# Mutating a minibinder against a Deinococcus peroxiredoxin

The target is a thioredoxin-dependent peroxiredoxin from Deinococcus.

Target sequence: MSLRSGQAAPLFEARSDDGRRVALRELRGEWVALFFFSGALTPAGRLEAQQFEAVQRDFQQLGAQVIGVSSDTEASQALLRQTCQLSFPLLPDAQRRIGKAYGVLGGALGLLGFNQRRTFLIDPAGRVAYVWRGVKPNRHAAEVLCELSRQQGQAGPRSQQISHGPV

Starting binder: MSKKERKEAEKAYKKLDKEVAKIPPEDKLAREKKQVKGMIEIVEKYDGDKADELDEAAEKALKNVPEEDWIEKLKDVKEFFFELLA

Co-folded model of the target and the binder:
């Protein structure tokens, strides 16, 4: 079952590749851009991480934490951090606990031992605000940043016109 | 997928095939796992919804199935991959 917008984001607590403790429960009051990437030592994973780092200050100015997750070891993620000079936390999920909770390991890639690529935008109340699938790494971080802005009330008139009608 | 994206996916598949060939031929299951993973990743680059369909088909083929039967069960999944590129 895929995690969808409006649902409570599964809680997690982990130590990042660089030793920081990251607990979703403690990020209440902030937005979280949680991206699952296919591997720390893959070109696609590197490109996606670099794209998020390129706009990391914009996320911070909007009150958002960027967090990357993969099934790699801490050592592999630390190498990615060093190679790309990343500033945000990377969570080594070698036992796939976080990936399973977020439904990333629910498909064939999960049976074969790999995370699917997914990105979740989590609001300050800890609920999933948006989910991305099938991302194009060269534009994905900008897409997430744009949606974050829309969720924070910078949505254009088109979004307001769509929200009508009784429940 | 566009015609251009289909051609790029076919080129990516040729590269995948070469990478699979680096695995010893006696390790047929390892070859199969790498091939199916690569097929899903190729489609995901261009169309996430179709990649989810391919992944779901593979999950159905593998779930609750012993690994010794996976090669046979994945034959239809690989045909589905090529249909997605057609």

The structures here are computed, so every effect on binding is a prediction, not a measurement.

## K to M at position 37, G to L at position 48

The starting binder, our first parent, has no reliable placement on the target, so K37 in its helix 2 and G48 in helix 3 have no assignable contacts. With both made hydrophobic, predicted affinity stays about level. The placement remains uncertain, and the parent is kept.

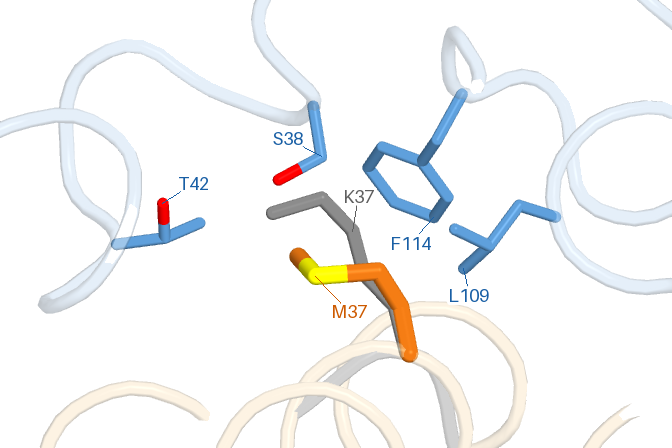
K to M at position 37 near target S38, T42, L109 and F114, with the parent overlaid on the variant's pose (old side chain gray, new orange, target blue). Here and below, any dashes link polar atoms that lie close in one sampled model; the text follows the consensus of the predictions, so the two can differ.

## K to N at position 33, E to D at position 59

Both mutations shorten polar side chains, in helices 2 and 3, whose partners are unknown. Predicted affinity falls. The variant finds no dependable pose either, leaving the loss unexplained.

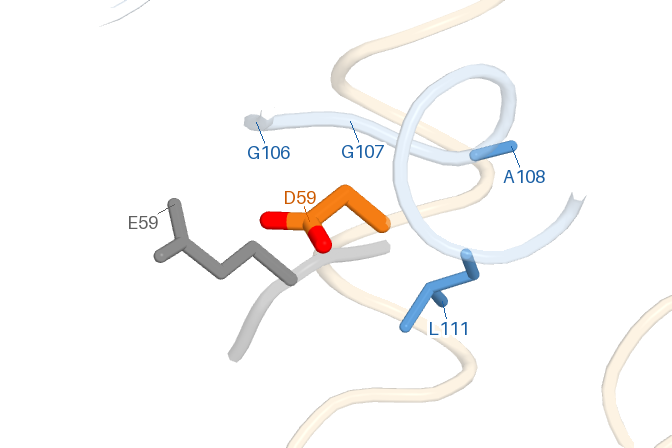
E to D at position 59, beside target G107, A108 and L111.

## E to A at position 44, D to G at position 52

Two acidic residues without established contacts are removed from helices 2 and 3. The pair is expected to reduce affinity. No clear interface emerges, though glycine's flexibility may destabilize helix 3.

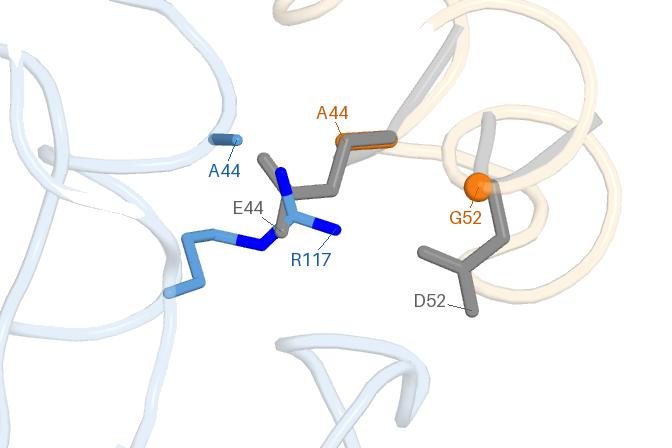
E to A at position 44 and D to G at position 52 near target A44 and R117, with the parent overlaid on the variant's pose.

## E to N at position 5, L to Y at position 62

Helix 1 loses a charge and helix 3 gains an aromatic ring, again at positions with no known partners. Predicted affinity decreases, and the docking is too uncertain to say why.

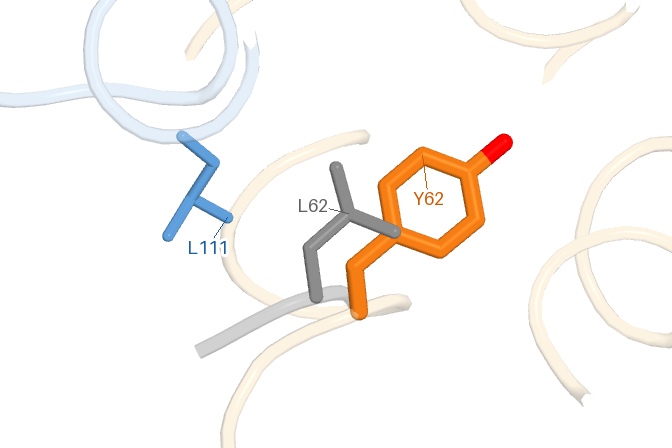
L to Y at position 62, next to target L111.

## K to F at position 33, D to L at position 55

Hydrophobic side chains replace charged ones in helices 2 and 3 of the still unplaced parent. This is expected to hurt binding. The added nonpolar surface yields no settled pose, and the starting binder remains the parent.

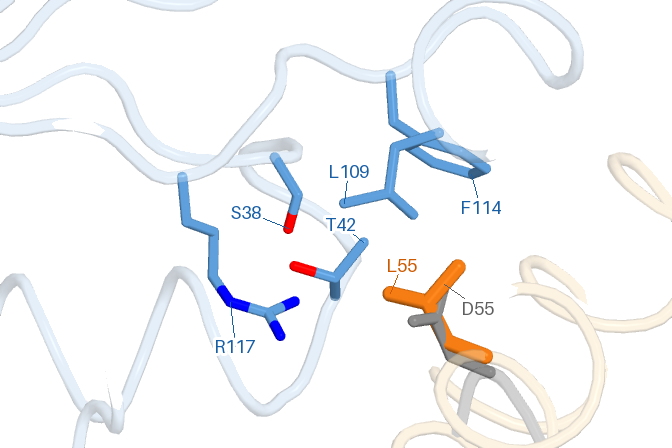
D to L at position 55 with target S38, T42, L109, F114 and R117, the parent overlaid on the variant's pose.

## K to F at position 34, G to L at position 48

Neither K34 in helix 2 nor G48 in helix 3 has defined contacts. Predicted affinity rises, and this variant becomes the parent.

A credible pose now appears: binder L48 rests against target R133 and G134, while binder F34 grazes target T42. Leucine plausibly supplies packing that glycine cannot. Yet it brought no gain alongside M37, so the credit belongs to the combination.

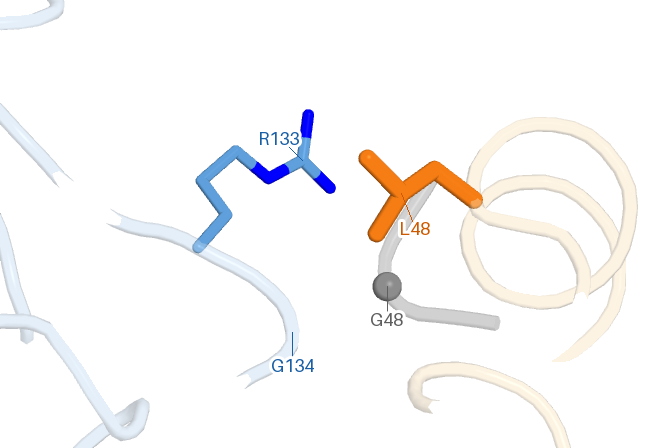
G to L at position 48, beside target R133 and G134.

## A to R at position 58, E to L at position 59

In binder helix 3, A58 brushes target A108, and E59 lies against target G107, A108 and L111. Predicted affinity falls sharply, and the pose becomes unreliable. Arginine may be too bulky for this close approach, or the glutamate may be needed. The parent stands.

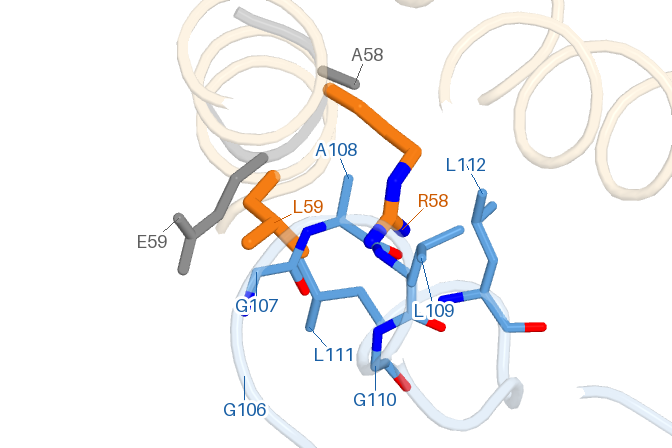
A to R at position 58 and E to L at position 59, overlaid on the parent's pose near target G107, A108 and L111.

## K to F at position 33, E to N at position 44

Along binder helix 2, K33 leans on target L112 and E44 on target G134. The mutations are expected to reduce affinity greatly, and the binder loses its defined placement. Each position has now appeared in several unfavorable variants, suggesting that the long, charged originals fit better, though neither has been changed alone.

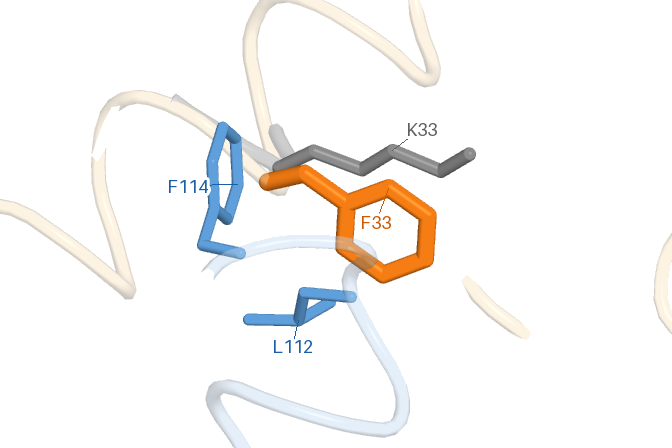
K to F at position 33, overlaid on the parent's pose near target L112 and F114.

## E to A at position 41, K to Y at position 63

Binder E41 in helix 2 lightly contacts target S38 and R117, while K63, in a binder loop, just reaches target L111. Predicted affinity decreases steeply, with no trustworthy pose remaining. Removing a negative charge near the target's arginine is a plausible cause, although the tyrosine could contribute.

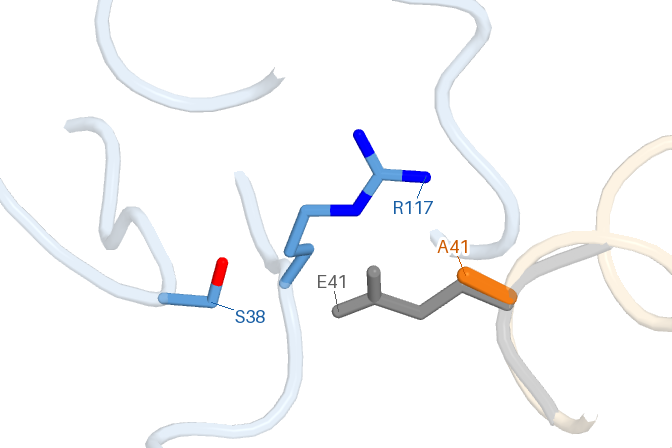
E to A at position 41, overlaid on the parent's pose near target S38 and R117.

## K to R at position 37, D to L at position 55

Binder K37 lies across target L109 and F114. Binder D55 sits against target G107 and A108, hydrogen bonding to the A108 backbone. This pair is expected to hurt binding badly, and the docking turns uncertain. Arginine preserves the charge, whereas leucine's side chain cannot hydrogen bond, making position 55 the likelier problem.

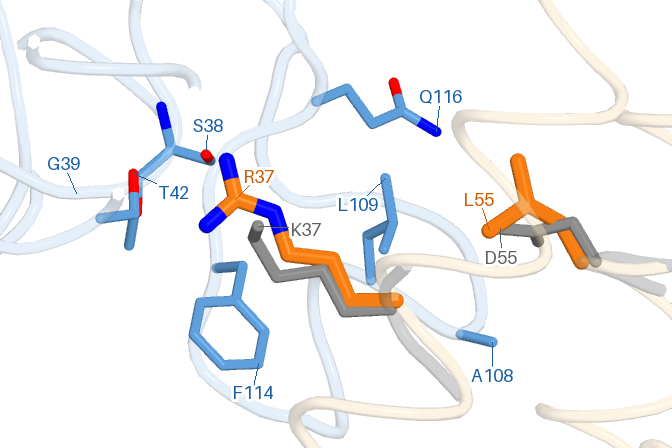
K to R at position 37 and D to L at position 55, overlaid on the parent's pose near target S38, A108, L109 and F114.

## D to I at position 55, K to R at position 63

Binder D55 holds that same bond to the target's A108 backbone, and binder K63 skims target L111. Predicted affinity again falls a long way, and no clear pose survives. Every hydrophobic replacement of D55 has accompanied a loss, suggesting that the target's backbone needs a polar partner here. The parent is unchanged.

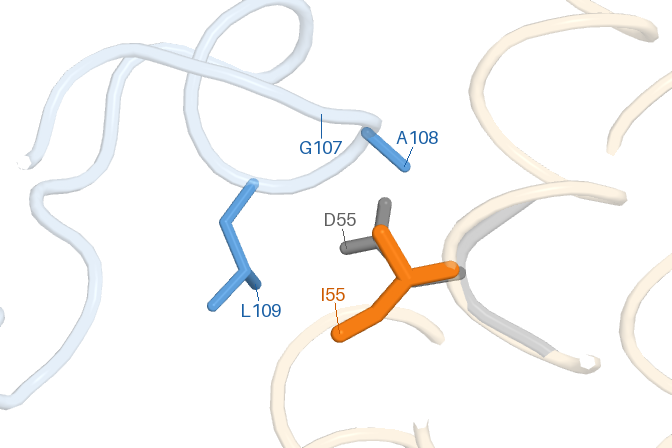
D to I at position 55, overlaid on the parent's pose near target G107, A108 and L109.

## K to E at position 15, E to K at position 32

These charge reversals affect helices 1 and 2, where neither residue keeps steady contact with the target. Predicted affinity increases, and both mutations pass into the new parent.

The new side chains also stay off the interface, but binder K33 and F34 now pack against target F114. The effect is presumably indirect, perhaps a change in how helix 2 sits, and the contacts do not reveal its cause.

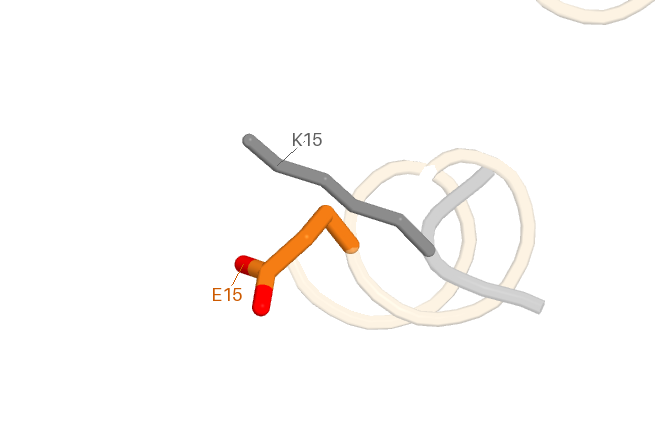
K to E at position 15, with no target residue near enough to draw.

## E to K at position 41, A to V at position 58

In this parent, binder E41 hydrogen bonds to target S38 and forms a salt bridge with target R117. Binder A58 lightly meets target A108. A large reduction in affinity is expected, and the pose is no longer dependable. Lysine would put a positive charge beside the target's arginine, and valine might add crowding.

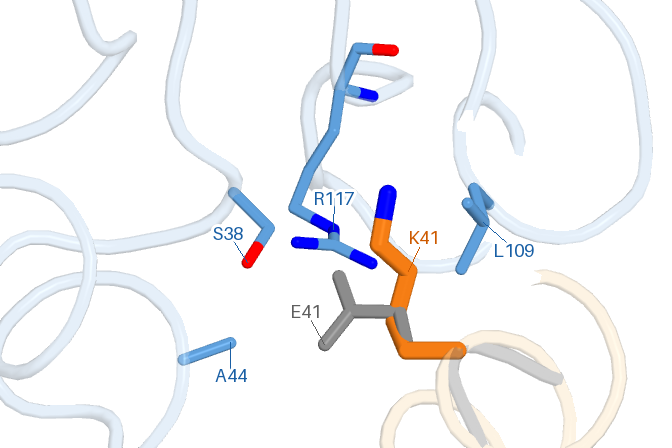
E to K at position 41, overlaid on the parent's pose near target S38 and R117.

## E to K at position 41, E to M at position 44

Both binder glutamates form salt bridges with target R117. E41 also bonds to target S38, and E44 touches target G134. Predicted affinity falls heavily, leaving the binder without a firm placement. Neither replacement can pair with arginine, which probably explains the loss.

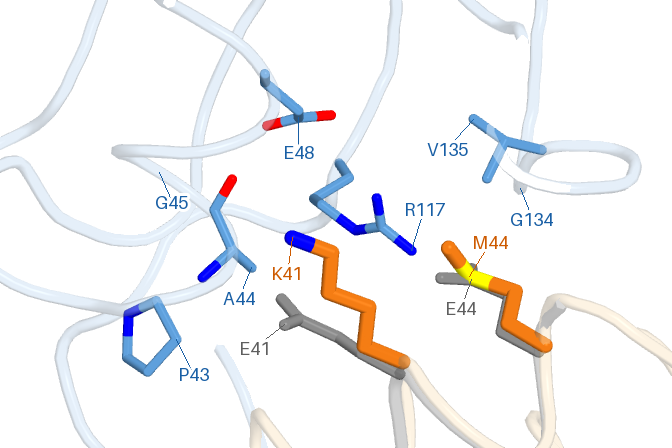
E to K at position 41 and E to M at position 44, overlaid on the parent's pose near target A44, R117 and G134.

## K to D at position 37, E to R at position 59

Binder K37 spans target T42, L109 and F114, while binder E59 rests on target G107 and A108. Reversing both charges is expected to hurt binding severely. No reliable pose remains, and the parent is retained. Aspartate likely lacks lysine's reach across the hydrophobic patch, though arginine at 59 may also fit poorly.

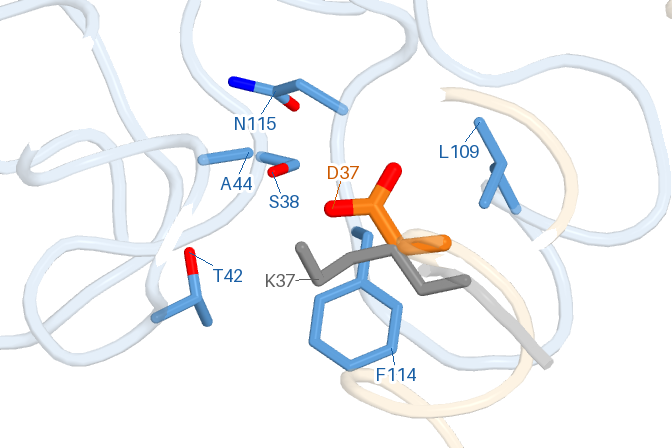
K to D at position 37, overlaid on the parent's pose near target T42, L109 and F114.

## K to E at position 4, K to R at position 37

Binder K4 in helix 1 has no lasting target contact, and K37 covers target T42, L109 and F114. The pair is expected to enhance affinity greatly, and both mutations are carried forward.

Binder R37 keeps that packing, adds target S38 and hydrogen bonds to its backbone. Elsewhere, binder L48 gains contact with target V135 and K136, and the backbone of binder Y46 bonds to target K136. Arginine's long stem and hydrogen-bonding tip seem well suited here, although E4, still off the interface, could help indirectly. The earlier loss with R37 therefore probably came from L55.

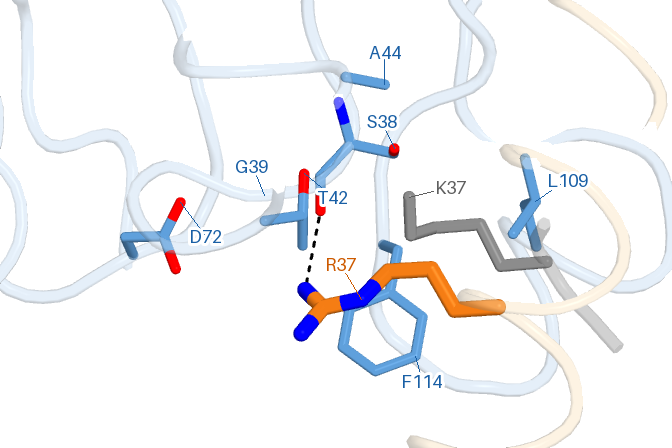
K to R at position 37, among target S38, T42, L109 and F114.

## R to E at position 37, E to K at position 41

Binder R37 bonds to the target's S38 backbone and covers its T42, L109 and F114. Binder E41 hydrogen bonds to target S38 and T42 and pairs with target R117. When the charges trade places, predicted affinity decreases sharply.

The pose shifts. Binder E37 retains only target L109 and F114, and K41 has no steady partner. Binder K33 and F34 leave target F114, and binder Y46 loses its bond to target K136. Net charge is unchanged, so where each charge sits appears to matter. The parent stays.

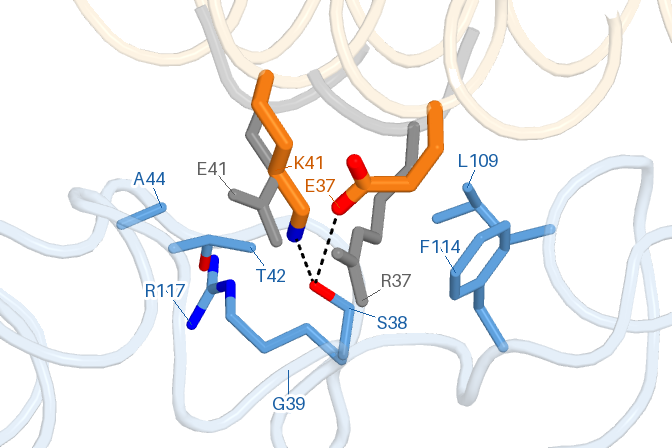
R to E at position 37 and E to K at position 41, near target S38, T42, F114 and R117.

## What the predictions favor against this target

The best design adds E4, E15, K32, F34, R37 and L48 to the starting binder. Its predicted affinity is far higher, and its interface is modeled with confidence.

Final binder: MSKEERKEAEKAYKELDKEVAKIPPEDKLARKKFQVRGMIEIVEKYDLDKADELDEAAEKALKNVPEEDWIEKLKDVKEFFFELLA

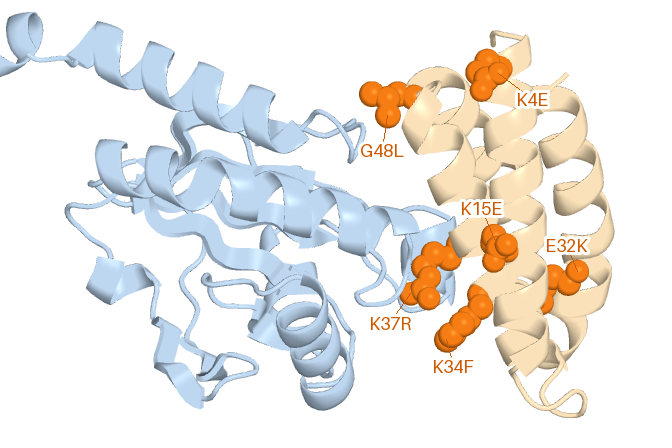
The final complex, with the target pale blue, the binder pale orange and the mutated side chains as orange spheres.

The predictions favor hydrophobic cover for target L109, L111, L112 and F114. Binder F34, V36, I40, L62 and W70 supply it, along with the long side chains of K33 and R37. At the target loop from G134 to K136, they favor leucine at binder position 48.

Polar residues appear to anchor this packing. Position 37 suits arginine, which reaches the target's S38 backbone. Positions 41 and 44 suit glutamates that pair with target R117. Position 55 suits aspartate, which bonds to target Q116 and the backbone of target A108 and L109. Nearby, the binder's small A58 and its E59 seem best preserved.

The changes to avoid are an acid at 37, loss of the acids at 41 and 44, a hydrophobic residue at 55 and added bulk at 58. Because every variant pairs mutations, these preferences for individual positions remain inferences.